# Side-chain swaps in a minibinder for an OsmC-like protein

The target is an OsmC-like protein from Christiangramia.

Target sequence: MKISLKRINDNYLFETVNERGNIVLLDNKSDAEPKGSSPMDLILRGIAGCSSIDVVMILKKQQHELEDLQVEVEGFREDGAIPNVFNKIHLNFIFKGEVPAAKVERAVKLSMDKYCSVSKMLEKAATISYSIELNSEKIL

Starting minibinder sequence: SASAAVNALVDRLLELDVQLAGTPGEDADEDVTDDLFEAYFTSLGRARKTIRENPDTPRATLEHARDYLINDAGAASDLKSYLLDVAESRLAEQ

Predicted complex (target, then binder):
Amino acid sequence: MKISLKRINDNYLFETVNERGNIVLLDNKSDAEPKGSSPMDLILRGIAGCSSIDVVMILKKQQHELEDLQVEVEGFREDGAIPNVFNKIHLNFIFKGEVPAAKVERAVKLSMDKYCSVSKMLEKAATISYSIELNSEKIL
Amino acid sequence: SASAAVNALVDRLLELDVQLAGTPGEDADEDVTDDLFEAYFTSLGRARKTIRENPDTPRATLEHARDYLINDAGAASDLKSYLLDVAESRLAEQ
Repeated sequence: MKISLKRINDNYLFETVNERGNIVLLDNKSDAEPKGSSPMDLILRGIAGCSSIDVVMILKKQQHELEDLQVEVEGFREDGAIPNVFNKIHLNFIFKGEVPAAKVERAVKLSMDKYCSVSKMLEKAATISYSIELNSEKIL
Repeated sequence: SASAAVNALVDRLLELDVQLAGTPGEDADEDVTDDLFEAYFTSLGRARKTIRENPDTPRATLEHARDYLINDAGAASDLKSYLLDVAESRLAEQ
């Protein structure tokens, strides 16, 4: 897997491109009007995306289709540390649909504990935790 | 042969998909479901490894495996991307 990065202004706006031509803009979050994601935001997007792909796939193989899936991800850093890395990441999975709660919980556990490559990589550096809502009810 | 190895792995993935679609849902089901998903992800990894270790696998065999899996959301997506990358690499070498 290969990506390239190019600086595209005289400040901190960068264009990154994968082999398929998909573009992600990176920027400095401290700027007044950033036009791209910060690098640390991209880490959180990665774990949310990777785990969500797994969860949807697992549920589909169990013959369940979701009406909606949203994931809220929060990363925590130790105040004053340099470099200031995530030491904790929490994902709240928010499901809508006619799907058994046990199946939803199992899909999230299988992904987050075993098969999400981003989660398995990041857990070496941060504590990963998650919670689950189904149809507006907290189930984990 | 490389074609036979790839086709056997596709057949195993299809068998596991049928079994996964039929699993019921409680604690005993969790153990069976977990074992079936482990076999599925292991077989997917073996398919990737087999194709990587057999660079002479014909493009038609790779495309047949992709077409076989195309209606399977997760497996078809991951294996499809890898098979397309291999096919494009082989075309670029000509």

All structures and binding effects described here are computed, and none has been measured.

The first mutant, G25T, is predicted to bind about as tightly as the starting design. In this binder loop, glycine grazes the target's K103, and threonine grazes P100 as well. Elsewhere, binder A76 and L79 settle against target I53 and M57, while the backbone of binder L20 loses a hydrogen bond to target Q62. These shifts may offset one another. The starting design remains the baseline, the best design so far on which each new mutant is built.

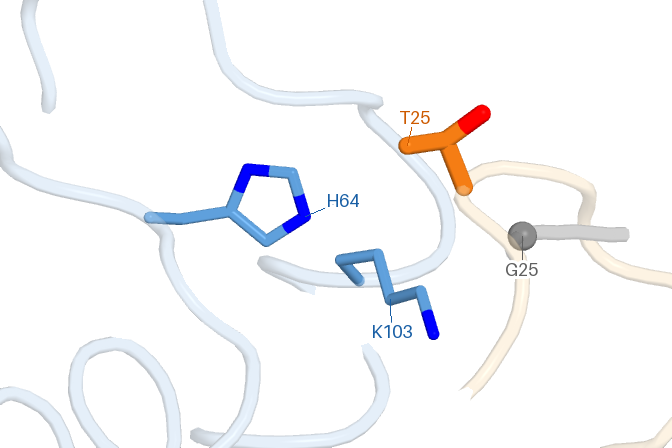
G25T near target H64 and K103, with the old side chain in gray, the new one in orange and target residues in blue. Only one of the repeated predictions is pictured each time, with dashes for its possible hydrogen bonds; the discussion ignores those that don't recur across predictions.

With P24R, predicted affinity increases. Proline at the end of the binder's first helix only brushes target K103. Arginine lies against target Q63 and H64, hydrogen bonds to the backbone of Q63, and bonds to H64 through its own backbone. Binder G25 also gains a backbone hydrogen bond to target K103, and binder E38 a salt bridge with target K114, though the L20 backbone bond is again lost. Proline has a constrained backbone and no amide hydrogen, so removing it may matter as much as adding arginine. This mutant becomes the baseline.

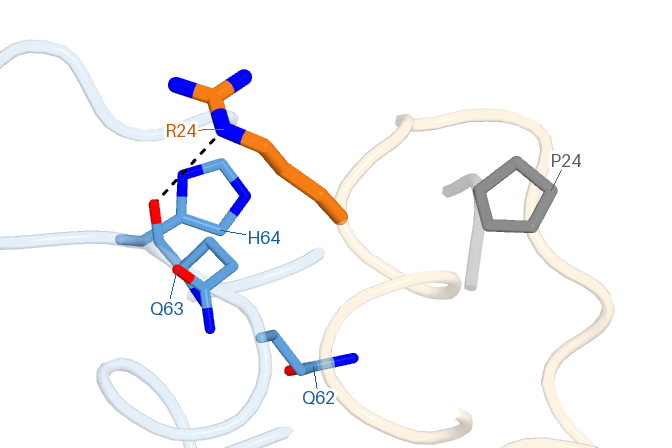
P24R with target Q62, Q63 and H64.

N7D+G25S+L79H+K80Q is predicted to bind more tightly. In the binder's fourth helix, L79 has no lasting contact, whereas histidine hydrogen bonds to the backbone of target Y115, something a leucine side chain cannot do. Binder Q80 comes just within reach of target M57 and K61. Serine at 25 keeps glycine's backbone bond to target K103, and position 7 stays off the interface. The histidine bond is a plausible contributor, but the swaps arrive together and none can take the credit alone. All four are carried forward.

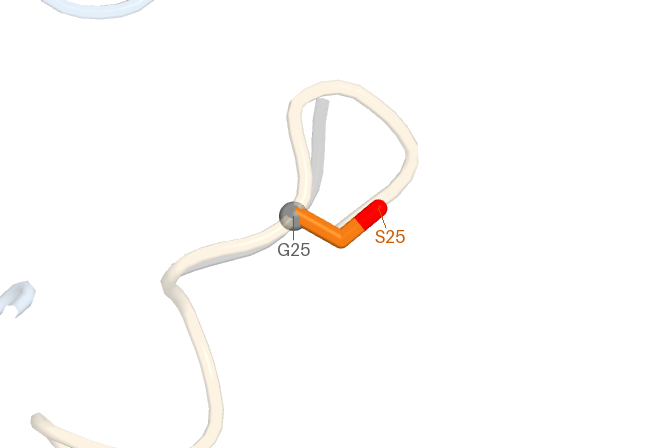
G25S, with no target residue close enough to be drawn.

T23Y leaves predicted affinity about where it was. Tyrosine in the first helix keeps the backbone hydrogen bond to target K103 but gives up threonine's bond to target Q62. Binder S25 loses its own bond to K103, while binder E30 comes to rest against target R106. The lost bonds appear to be dispensable or compensated, and the baseline keeps threonine.

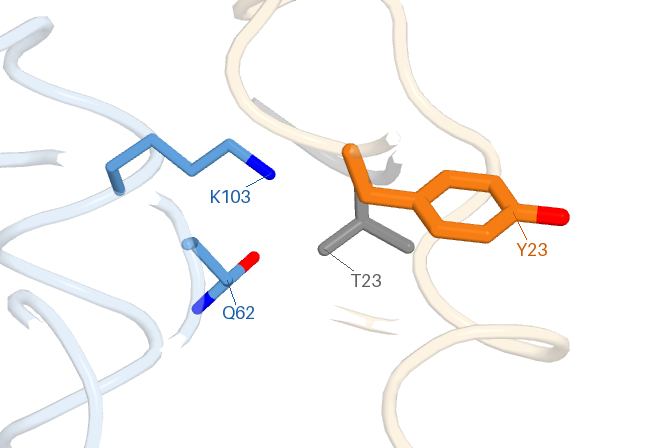
T23Y with target Q62 and K103.

By the model, E26P is about as likely to bind as the baseline. Glutamate and proline both lean on target P100 from the binder's loop, which suggests that this contact needs no negative charge. The swap is not kept.

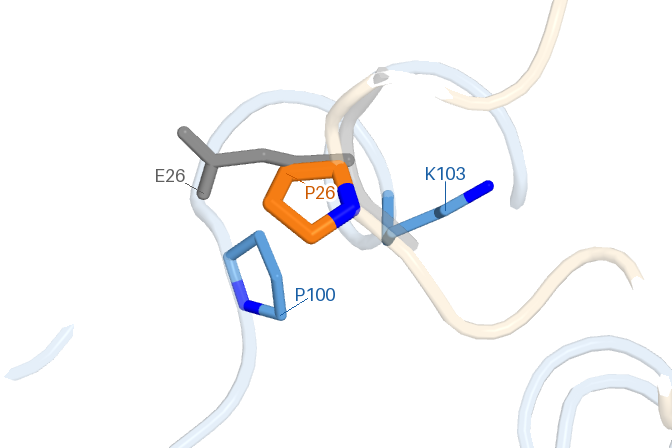
E26P with target P100 and K103.

Predicted binding also holds steady with S77M. Serine, in the loop before the fourth helix, skims target I53, D54 and M57, and the longer methionine makes fuller contact with D54 and M57. Added packing brings no evident gain, perhaps because covering a charged aspartate offsets a favorable meeting of methionines. Serine stays.

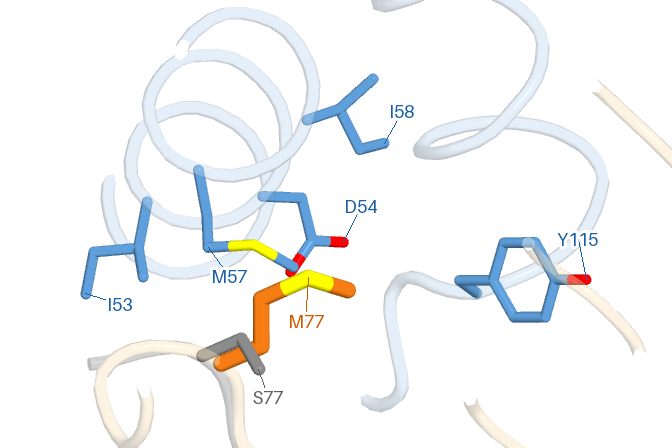
S77M with target I53, D54, M57, I58 and Y115.

A87V makes no appreciable difference to predicted affinity. Neither alanine nor the branched valine engages the target from this spot on the fourth helix, and the baseline is unchanged.

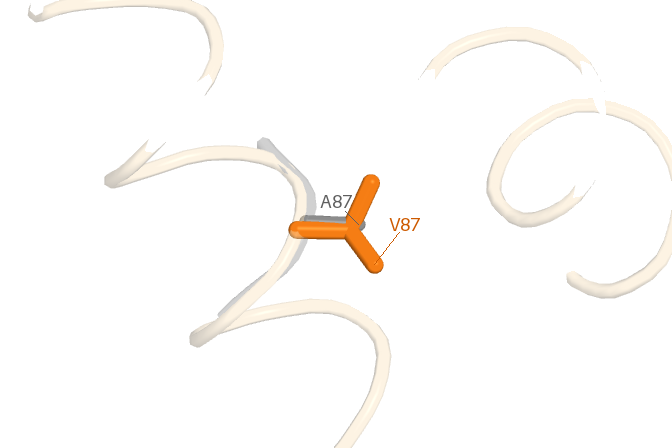
A87V, with no target residue near enough to show.

D7N+R24P+S25G+D72I is predicted to bind more weakly. Three of these swaps restore starting residues. Proline at 24 loses all of arginine's contacts with target Q62, Q63 and H64, and glycine at 25 no longer bonds to target K103. In the third helix, isoleucine cannot keep the salt bridge from binder D72 to target K61. Position 7 remains out of contact. Glycine does make the K103 bond when it follows arginine, so proline may be disturbing its neighbor too, although the individual effects cannot be separated. The baseline stands.

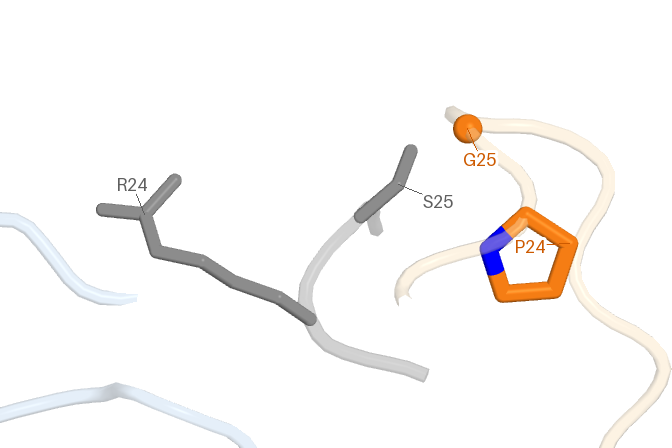
R24P and S25G, with no target residue close enough to be drawn.

For D17E+L20Q+R24Y+H79T, predicted affinity is roughly unchanged. Glutamate at 17 preserves the salt bridge with target K61, and glutamine at 20 rests against that lysine as leucine does. Tyrosine at 24 still lies along target Q63 and H64 and keeps the backbone bond to H64, so arginine is not the only residue that fits. Threonine at 79 loses the bond to target Y115, and binder Y40 loses a hydrogen bond to K61. Neither bond seems essential in this combination. None of the swaps is adopted.

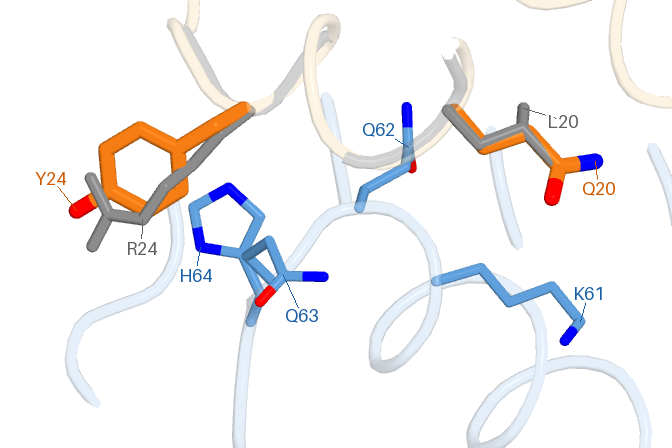
R24Y and L20Q with target K61, Q62, Q63 and H64.

F37L is predicted to diminish binding. From the binder's second helix, phenylalanine spans target I58, K61, Q62 and L110, whereas leucine reaches only I58. Both are hydrophobic, so the likely difference is size and shape: the broad ring can cover two nonpolar side chains along with the carbon-rich stems of lysine and glutamine. Because this is a single swap, the loss can be assigned to position 37. Phenylalanine stays.

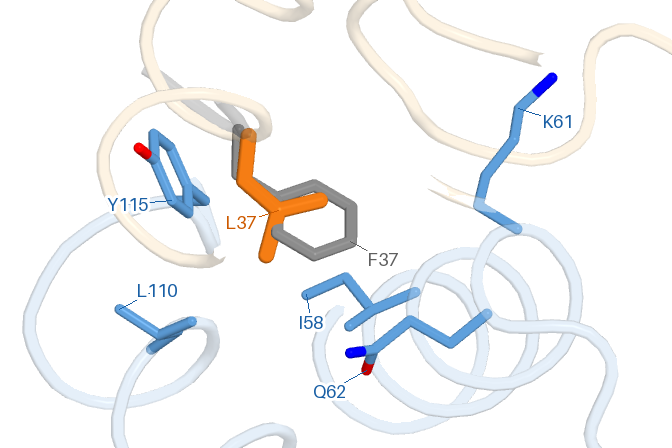
F37L with target I58, K61, Q62, L110 and Y115.

R48A is more likely to bind, by the model. Neither arginine nor alanine at this second-helix position has a persistent contact with the target, so the contacts do not explain the gain. Alanine favors helices and the swap removes a positive charge, but any such indirect effect is conjecture. R48A joins the baseline.

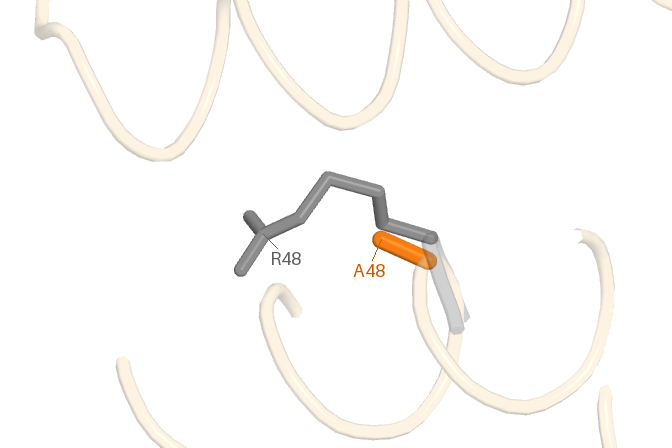
R48A, with no target residue near enough to show.

Predicted affinity decreases sharply with A21W+T23W+R24T+A76M. Tryptophan at 21 retains the backbone bond to target K61 and adds hydrogen bonds to target Q63. Tryptophan at 23 loses the bond to target Q62. Threonine at 24 keeps its backbone bond to target H64, but no longer lies against it or bonds to the Q63 backbone. Methionine at 76, like alanine, only grazes target I53. Elsewhere, binder S25 lets go of target K103, while binder A73 and A75 pick up target K61 and M57.

The losses at 23 and 25 also occur in T23Y without a penalty, so the contacts give no clear cause. Two bulky tryptophans near the end of one helix may strain the fit, but neither is tested alone. The mutant is set aside.

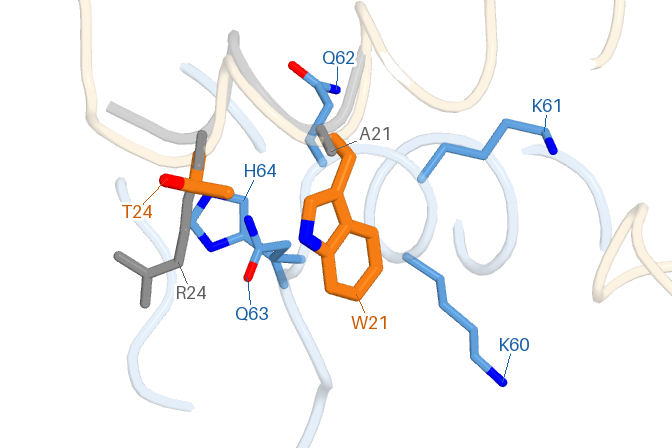
R24T and A21W with target K60, K61, Q62, Q63 and H64.

R24H is predicted to bind about as well as the baseline. Histidine reproduces most of arginine's role, resting against target Q63 and H64, bonding to the backbones of Q62 and Q63, and keeping its own backbone bond to H64. A long, positively charged side chain appears unnecessary here. With no gain, arginine is retained.

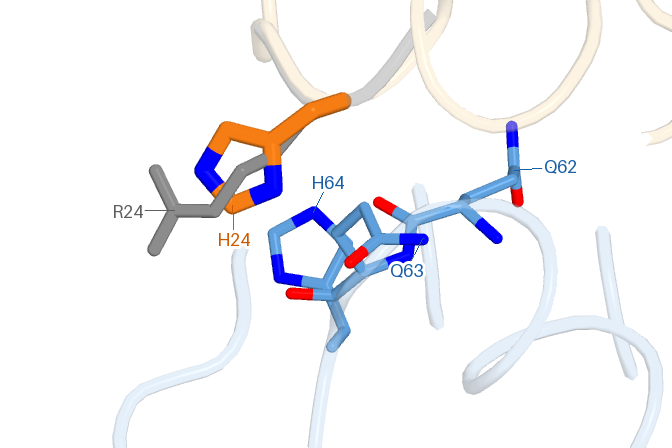
R24H with target Q62, Q63 and H64.

T33I has little effect on predicted binding. Threonine in the second helix just reaches target Q62, and isoleucine adds only glancing contacts with target K103 and L110. Binder E30 forms a salt bridge with target R106, while binder R24 slips off Q62. The extra hydrophobic surface seems too loosely engaged to help, and the swap is dropped.

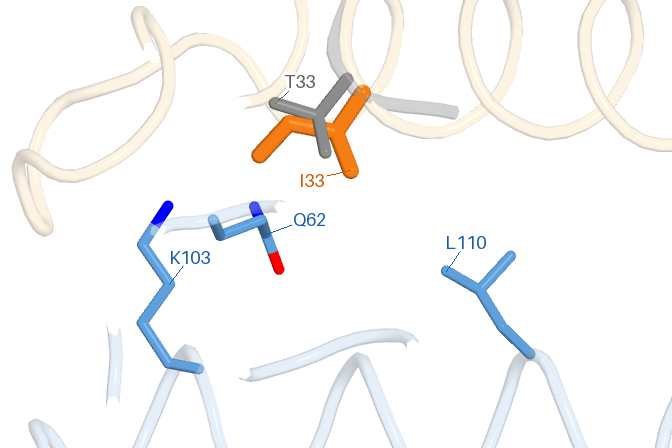
T33I with target Q62, K103 and L110.

With E26A, predicted affinity stays level. Even alanine maintains the loop's contact with target P100. Together with E26P, this suggests that the glutamate's acidic tip contributes little. The baseline does not change.

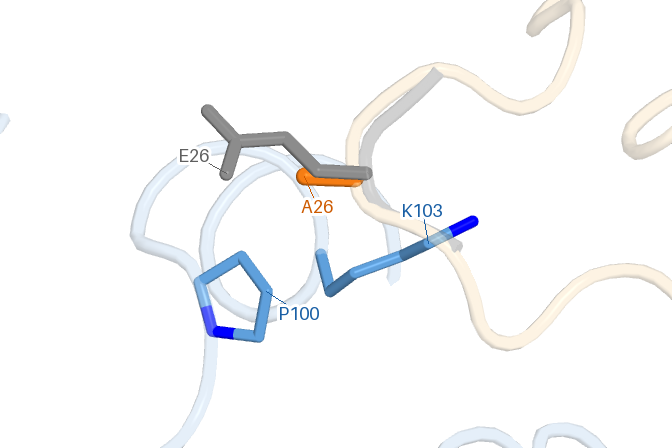
E26A with target P100 and K103.

L20I+R24S+T33A+D56N is about as likely to bind as the baseline, by the model. Isoleucine at 20 touches target Q62 as well as K61. Serine at 24 has fewer contacts than arginine, but still meets target Q63 and makes the backbone bond to target H64. Position 33 remains at the fringe of Q62, and loop position 56 stays off the interface. Tolerance of so small a residue at 24 supports a role for its backbone, though the other swaps could be compensating. These swaps are not kept.

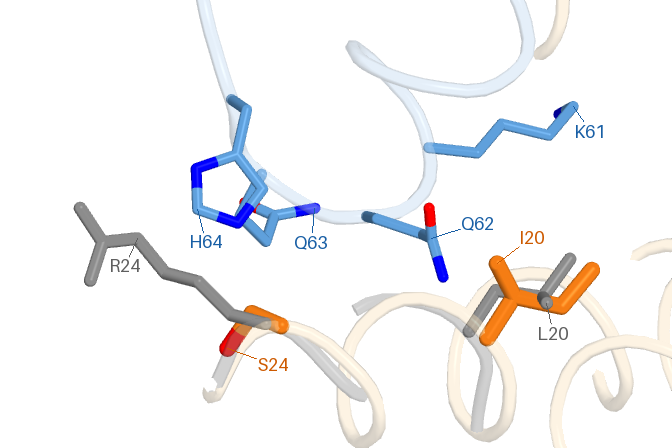
R24S and L20I with target K61, Q62, Q63 and H64.

V10I+H64R+Q80K+R90L is predicted to bind much more weakly. This H64 is the binder's own, in its third helix, and like positions 10 and 90 it makes no sustained target contact before or after the swap. Lysine at 80 loses glutamine's faint contacts with target M57 and K61. Binder Y40 loses its hydrogen bond to K61, while binder D72 gains a salt bridge with it. That hardly explains so large a drop, especially as an earlier mutant loses the Y40 bond without harm. Repulsion between the lysines or altered packing within the binder could contribute. The baseline stays as it is.

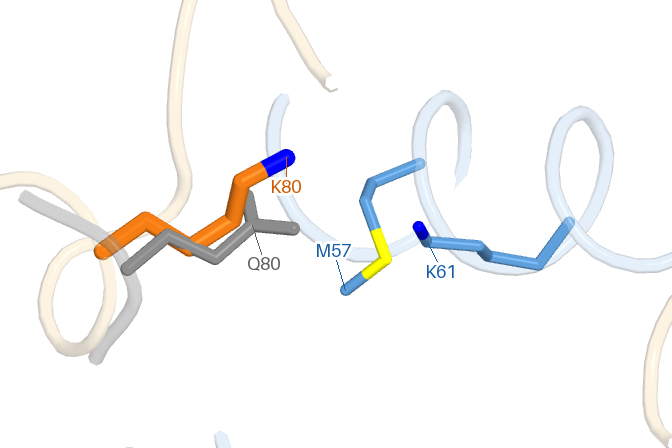
Q80K with target M57 and K61.

A28Y brings no real change in predicted affinity. Despite its size, tyrosine in this loop only brushes target K103, as alanine does, and binder R24 loses its contact with target Q62. The ring apparently finds no surface to settle on, so alanine remains.

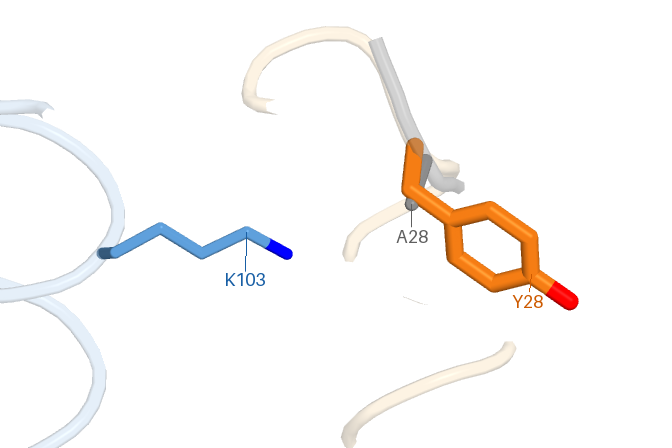
A28Y with target K103.

L20E is predicted to diminish binding greatly. Glutamate in the first helix still lies against target K61 and adds a salt bridge to it, and binder D78 gains packing against target S117. The contacts alone would suggest an improvement. One possible explanation is that a charge here pays heavily for shedding water, or is repelled by binder D17, which already pairs with K61. That would fit the tolerance of uncharged glutamine and isoleucine, although both come with other swaps. Leucine is retained.

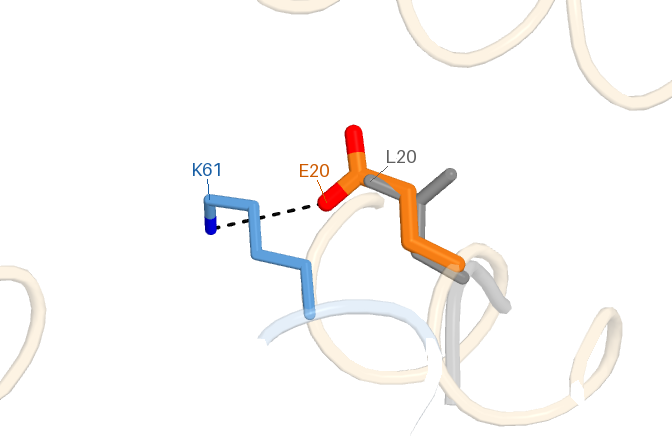
L20E with target K61.

The best design overall is the baseline established by R48A. It carries N7D+P24R+G25S+R48A+L79H+K80Q, is predicted to bind far more tightly than the starting design, and has a confidently modelled interface.

Final sequence: SASAAVDALVDRLLELDVQLAGTRSEDADEDVTDDLFEAYFTSLGRAAKTIRENPDTPRATLEHARDYLINDAGAASDHQSYLLDVAESRLAEQ

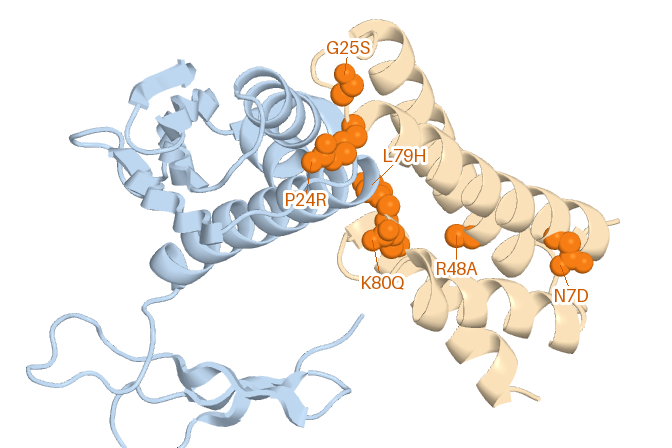
The whole final complex, with the target in pale blue, the binder in pale orange and the side chains that differ from the start as orange spheres.

The predictions favor a binder that surrounds target K61 and covers the hydrophobic surface beside it. Binder F37 is the best-supported anchor, with a broad aromatic ring that reaches from target I58 to L110. Around K61, the binder supplies an acid at 17, an uncharged side chain at 20, the backbone of A21 and the tyrosine at 40. Binder F41, which is never varied, extends the aromatic patch over target M57 and Y115.

They also favor a first helix whose end, with the adjoining loop, can hydrogen bond to target Q62, Q63, H64 and K103. Much of this uses the backbone of binder positions 23 to 25. Arginine and histidine serve similarly at 24, and tyrosine and serine are tolerated in combinations. Farther out, binder D34, E38 and D85 pair with target R106, K114 and R20, while binder D78 and H79 bond to target S117 and Y115, though no mutant isolates their worth.

The models argue against shrinking F37 to leucine, placing glutamate at 20 or leaving proline at 24, and they give reason for caution about crowding 21 and 23 with tryptophans. Extra bulk at binder positions 28, 33 and 77 brings no predicted benefit. Even a new salt bridge can accompany much weaker predicted binding, and a swap away from the interface can improve it, so added contacts alone are a poor guide to what this target favors.